Interviewer: How does a small protein grip a site where oily, aromatic side chains sit among charged ones and exposed backbone? That is the problem posed by this nitroreductase from Staphylococcus rostri.

The target sequence is: MTMSESILRQRHSVRSFLDKPIDNETIQSIIADAHLAPSWCNTQPWKVYIATGNLAKKLCKTHYDNTLHTQSWCEIPPPQDNDWNTTTAVNRQGWFHTIASLDNKNKTALFDMNSNNFNAPVIIYITAPAKATAYSYYDIGAFGYGITLSAYEHNIGSIPAYEFIRYPHEIRAVFDIPEDEKILLGIGLGYPDDHPINSIHRTTGRVPIESMMTIKEN

The starting minibinder is: SEELDKQYRLQRQVVVLKKEYGDDEEIYQKLIEKNPDMKEEARAFIENVQDYIAFFLFKYGSF

Folding the sequences together gives this model.
Amino acid sequence: MTMSESILRQRHSVRSFLDKPIDNETIQSIIADAHLAPSWCNTQPWKVYIATGNLAKKLCKTHYDNTLHTQSWCEIPPPQDNDWNTTTAVNRQGWFHTIASLDNKNKTALFDMNSNNFNAPVIIYITAPAKATAYSYYDIGAFGYGITLSAYEHNIGSIPAYEFIRYPHEIRAVFDIPEDEKILLGIGLGYPDDHPINSIHRTTGRVPIESMMTIKEN
Amino acid sequence: SEELDKQYRLQRQVVVLKKEYGDDEEIYQKLIEKNPDMKEEARAFIENVQDYIAFFLFKYGSF
């Protein structure tokens, strides 16, 4: 990584990883950095449950089996197709075109990696309080983004994904998560490999900033 | 939903079977043994597997 450009511009999602462990001290440092995220009245409404080593490998295998045999469900419902306004629906189509334009080998590889929890060496599950407001979710989003930024500073790739939480029973079988917490999202961590699916970000973009920003002085 | 999940399980099974078998009719027969109520879906998924992979990745996004 060059030091001439902000990590905000360089960080990207990584979906394929080396079979190389991340030491626990590094994981704890990443969480400690993310834990400094601001929150409404410093309420800090996030908690994490982290699988490493053999447990992470077991969770990847269990997930794969669940994709073949188990009905998925969610503790926090994912968006439905009609939940998007015009602007976000159009932007979402851009993502579909990016995925659809991948060659067939890379599409299949991406699908397989999703089915295997990306073979992530570390899986972080983030919960939200069952009793929460929209601003609690805003706060947890800042925390989760903090994880991805801190990981990047350690040369560690990350992938936030709904896929990690499609079968909540596999997670609750391993962790004693209180019933007043809902499993919100997962983030996989690992050292990136050279697989082309790690370069999808090169074809994604953002809408022009003028379409989403207004500055007024008078 | 339960119906959407059945479709995604079928898609996963198609991808696995296509790695093992080259004959689409053989894939179809194996698929309907496990999924006898999804014959039309099975044909469509076998014929259009790459499009259905793209829809899955689109529906269950990553960030």

Designer: The binder meets it with helix 1, helix 4 and the loop at its tail. Every structure and binding effect here is computed from modelled interfaces, not measured. Each step starts from the baseline, the best design so far.

Interviewer: Take Y to F at position 60. The binder's Y60, in the tail, rests against target Y162 and R166. How does predicted binding shift, if at all?

Designer: It doesn't shift appreciably, so the baseline stays. F60 keeps the contact with Y162 but not R166, which suggests the hydroxyl contributes little.

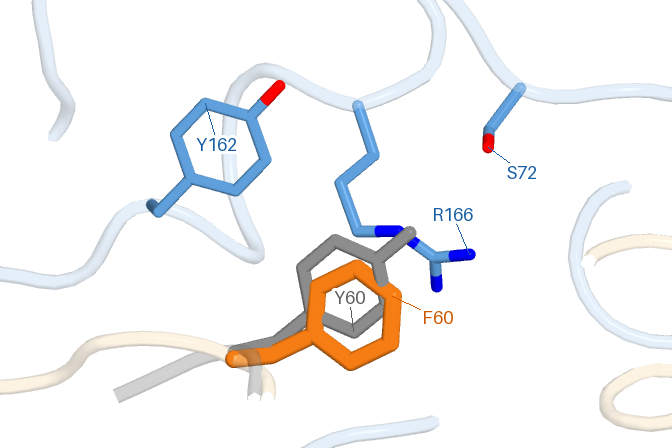
Y to F at binder position 60, with the old side chain gray, the new one orange, and target S72, Y162 and R166 blue. These views use one predicted model apiece and draw its polar contacts as dashes; the text counts only contacts that most of the models share.

Interviewer: In helix 4, binder Q50 touches target N104 and hydrogen-bonds to T108. What is the net effect of Q to E at position 50?

Designer: No net effect is predicted, and Q50 stays. Glutamate still touches N104 and gives up the hydrogen bond at no evident cost.

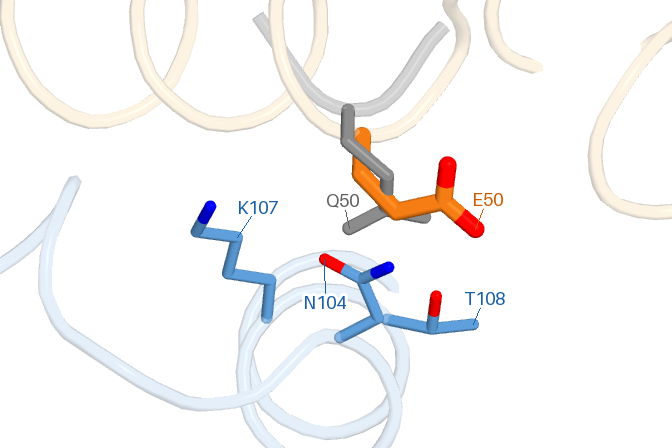
Q to E at position 50, with target N104, K107 and T108.

Interviewer: This step pairs D to N at position 5 with L to Y at position 57. In helix 1, D5 touches target Q71, hydrogen-bonds to S72 and forms a salt bridge with R166. In helix 4, L57 lies against target I99 and L110. Stronger or weaker?

Designer: Far weaker in the prediction, so neither is kept. The model cannot place this variant reliably, leaving no contacts to interpret. Removing a paired charge or burying a hydroxyl could each hurt, but the two aren't separated.

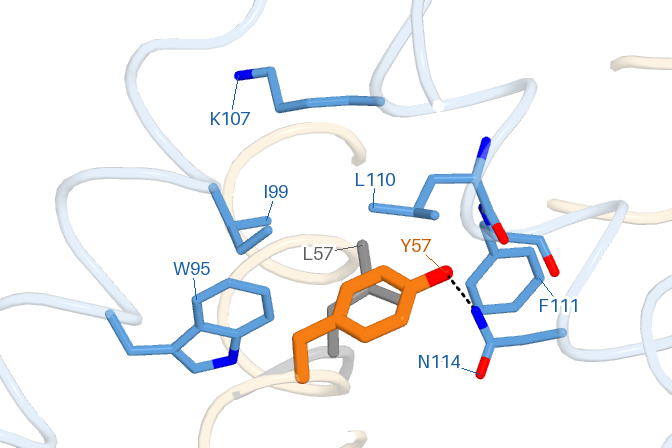
L to Y at position 57, with target W95, I99, K107, L110, F111 and N114.

Interviewer: Binder Y8, in helix 1, only grazes target R166. With Y to D at position 8, which binds more tightly, variant or baseline?

Designer: Neither; their predicted binding looks equivalent, and Y8 stays. Aspartate also only grazes R166, so the position seems peripheral, although some contacts rearrange elsewhere.

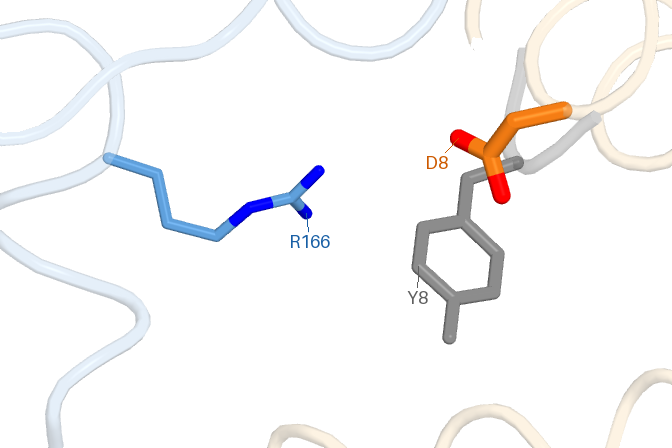
Y to D at position 8, with target R166.

Interviewer: Now L to F at position 57 and F to A at position 58, in helix 4. L57 touches target I99 and L110, and F58 touches target R92 and F96. In which direction does binding move?

Designer: Upward: predicted binding improves, and both changes enter the baseline. F57 keeps leucine's partners, adds target F111 and N114, and hydrogen-bonds through its backbone to W95. A58 still touches F96, and its backbone bonds to R92. A larger ring beside a smaller neighbour may seat the helix better, but neither change can take the credit alone.

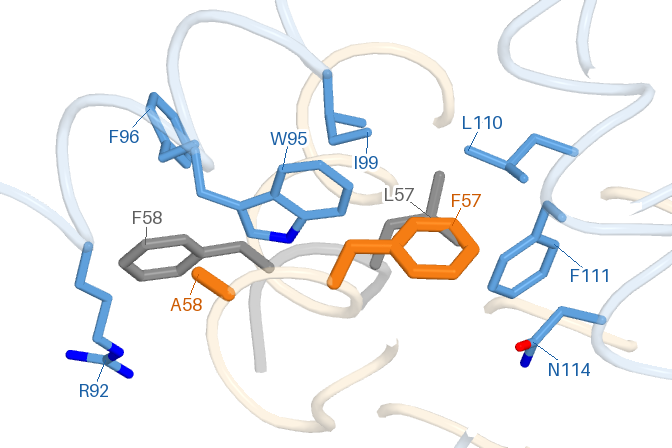
L to F at position 57 and F to A at position 58, with target R92, W95, F96, I99, L110, F111 and N114.

Interviewer: On this baseline, binder Q50 still touches target N104 and bonds to T108. Can you tell me how binding shifts, if at all, with Q to E at position 50?

Designer: It shifts upward in the prediction, and E50 is carried forward. As before, it keeps N104 and loses the hydrogen bond, so the contacts don't explain the gain. A change that is neutral in one background can apparently help in another.

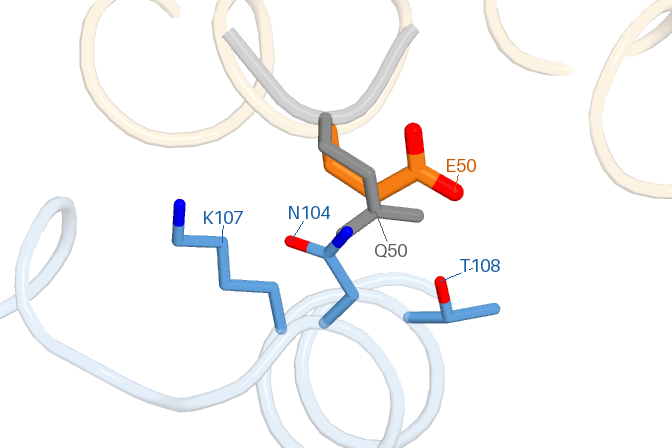
Q to E at position 50, with target N104, K107 and T108.

Interviewer: Binder F56, in helix 4, leans on target F111 and R166. What is the net effect of F to Y at position 56?

Designer: A net loss in predicted binding, so F56 stays. Tyrosine keeps F111 and hydrogen-bonds to target N114, E163 and R166. Those bonds may not repay the cost of stripping water from the hydroxyl and its partners.

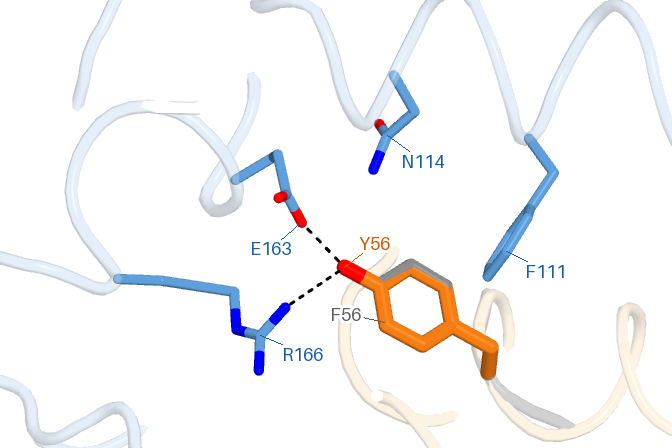
F to Y at position 56, with target F111, N114, E163 and R166.

Interviewer: In the tail, binder S62 touches target A161. Pick the word for binding after S to E at position 62: stronger or weaker?

Designer: Stronger, as modelled, and E62 joins the baseline. It forms a salt bridge with target R15, hydrogen-bonds to N114 and lies against F118 and I159. Glutamate probably has both the reach and the charge for this spot. Binder R12 also rearranges, bonding to target N114 and the backbone of F111.

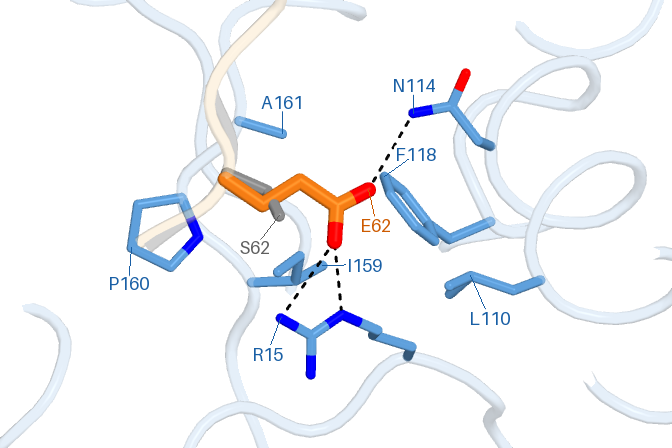
S to E at position 62, with target R15, L110, N114, F118, I159, P160 and A161.

Interviewer: Binder Y60 now sits against target P78, Y162 and R166. Compare Y to H at position 60 with the baseline: which binds more tightly?

Designer: The baseline is predicted to, and it stands. Histidine keeps Y162 and R166 but loses P78. Since phenylalanine is tolerated in the starting design, a larger, less polar ring seems to suit this position.

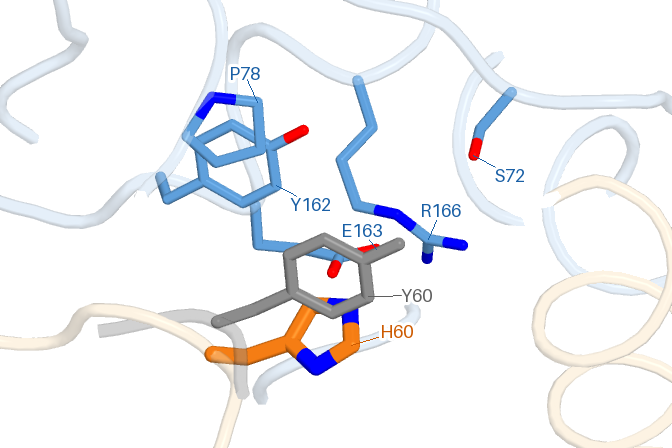
Y to H at position 60, with target S72, P78, Y162, E163 and R166.

Interviewer: Next come Q to L at position 13 and E to L at position 62. In helix 1, Q13 hydrogen-bonds to the backbone of target L68, while E62 has its bonds to target R15 and N114. Which way does binding go?

Designer: Downward: predicted binding deteriorates sharply, and both are dropped. L13 has no lasting contact. L62 touches target R15, W95, L110, F118 and I159, but cannot form glutamate's bonds. The added packing probably fails to replace the polar links lost at the two positions.

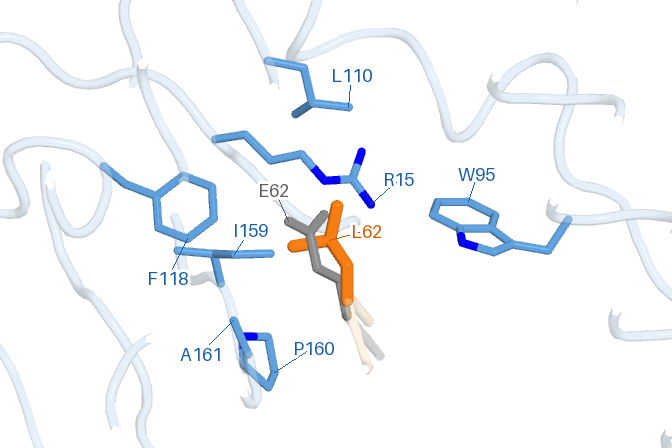
E to L at position 62, with target R15, W95, L110, F118, I159, P160 and A161.

Interviewer: Consider F to D at position 56, where the ring meets target F111 and R166. Does binding shift, and how?

Designer: It shifts far downward in the prediction, so F56 remains. Aspartate finds no stable partner, even with R166 nearby. Taken with the tyrosine result, this suggests a need for a nonpolar side chain.

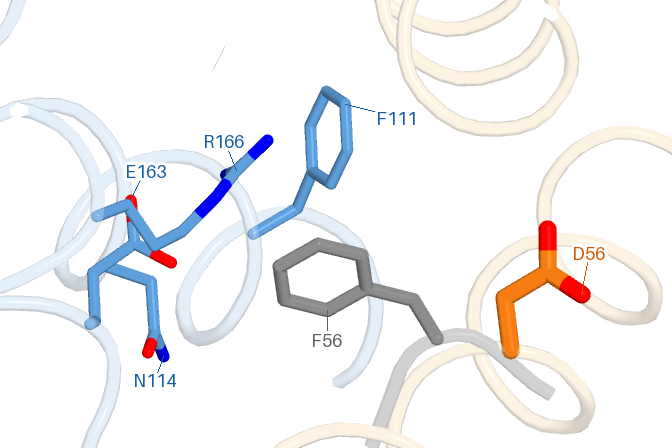
F to D at position 56, with target F111, N114, E163 and R166.

Interviewer: Binder A54, in helix 4, touches target F96, I99 and A100. What is the net effect of A to R at position 54?

Designer: A large net loss in computed binding, and A54 stays. Of those three partners, arginine keeps only I99. A long, charged side chain probably fits poorly against this close, oily surface.

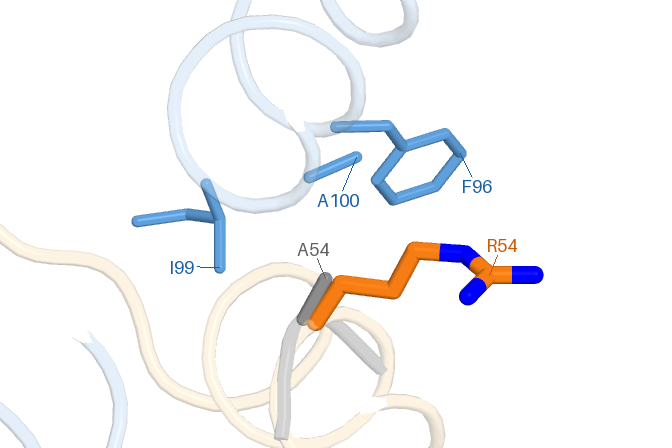
A to R at position 54, with target F96, I99 and A100.

Interviewer: This step combines S to F at position 1 and R to H at position 12. At the binder's tip, S1 brushes target Q71. In helix 1, R12 touches target T67, F111 and S115, bonding to N114 and the F111 backbone. Stronger or weaker?

Designer: Much weaker, by prediction, so the baseline holds. F1 reaches target P78. H12 keeps arginine's packing partners but trades its hydrogen bonds for bonding to S115. Histidine's shorter reach may be responsible, though F1 could contribute.

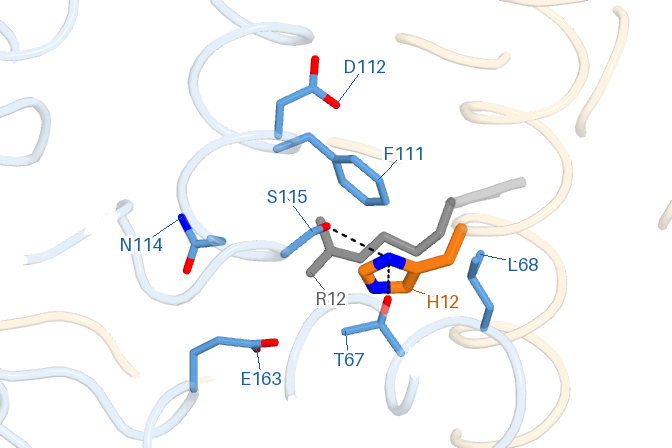
R to H at position 12, with target T67, L68, F111, D112, N114, S115 and E163.

Interviewer: Take Y to R at position 60 with F to N at position 63, both in the tail. Y60 touches target P78, Y162 and R166. F63 rests on target P160 and L185, and its backbone bonds to S13 and P160. What is the direction of any change?

Designer: Downward: modelled binding deteriorates greatly, and neither is kept. R60 forms a salt bridge with target E163 but sits near the like charge of R166, while N63 only skims the surface. Repulsion and a loosened tail are both plausible causes.

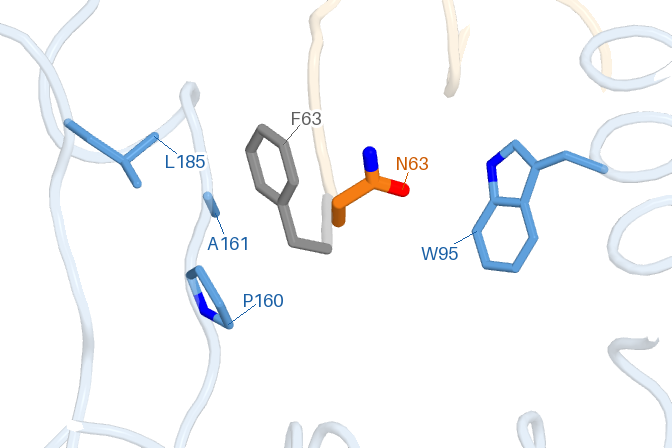
F to N at position 63, with target W95, P160, A161 and L185.

Interviewer: Binder Q13 bonds to the backbone of target L68. With Q to M at position 13, does the variant or the baseline bind more tightly?

Designer: The baseline does, in the prediction, so Q13 stays. Methionine touches L68 without the hydrogen bond, and binder R9 loses its bond to target Q71. Glutamine's amide seems to matter, so leucine here may account for part of that earlier paired loss.

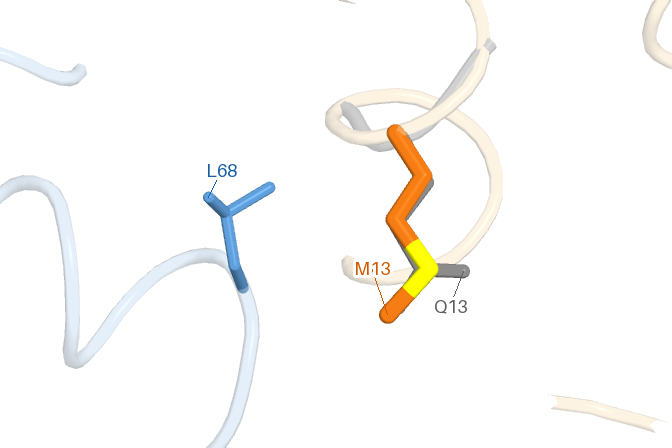
Q to M at position 13, with target L68.

Interviewer: Binder F55, in helix 4, lies against target F96. How does binding shift, if at all, with F to G at position 55?

Designer: It is predicted to shift downward, and F55 is retained. Glycine scarcely reaches F96, and its flexibility may also unsettle the helix.

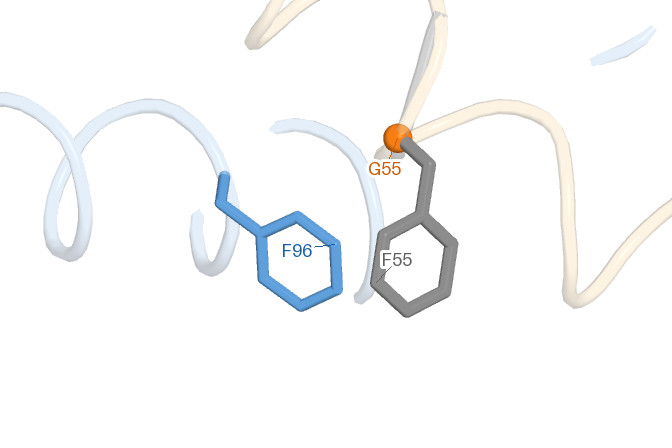
F to G at position 55, with target F96.

Interviewer: Which design is best overall?

Designer: The one carrying E50, F57, A58 and E62. It has a confidently modelled interface and far better predicted binding than the start.

Its sequence is: SEELDKQYRLQRQVVVLKKEYGDDEEIYQKLIEKNPDMKEEARAFIENVEDYIAFFFAKYGEF

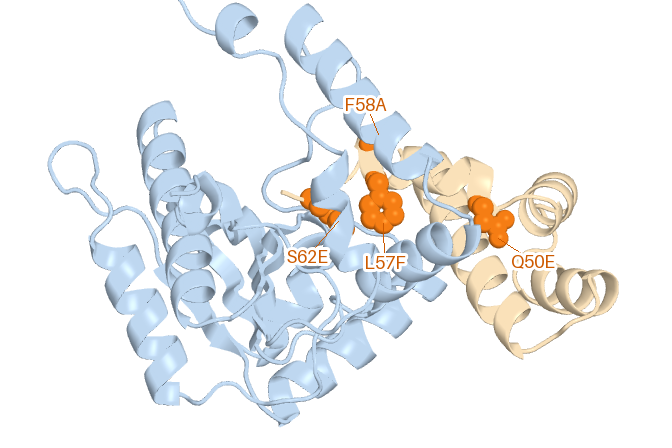
The whole final complex, with the target pale blue, the binder pale orange, and side chains that differ from the start as orange spheres.

Interviewer: What does this target want from a binder?

Designer: The predictions favor a nonpolar face on helix 4 against target F96, I99, L110 and F111. That means phenylalanine at binder positions 55 and 56, a small residue at 54, and F57 paired with A58. With that pair present, they also favor glutamate at 50.

In the tail, they favor a large aromatic ring at 60 and glutamate at 62, facing target R15. On helix 1, they favor glutamine at 13, bonding to the target's backbone. Binder D5, R12 and F63 also look worth keeping, though that evidence comes from paired changes.

They disfavor a bulky, charged residue at 54, glycine at 55, polar groups at 56 and histidine at 60, along with trading well-placed polar bonds for oily contact.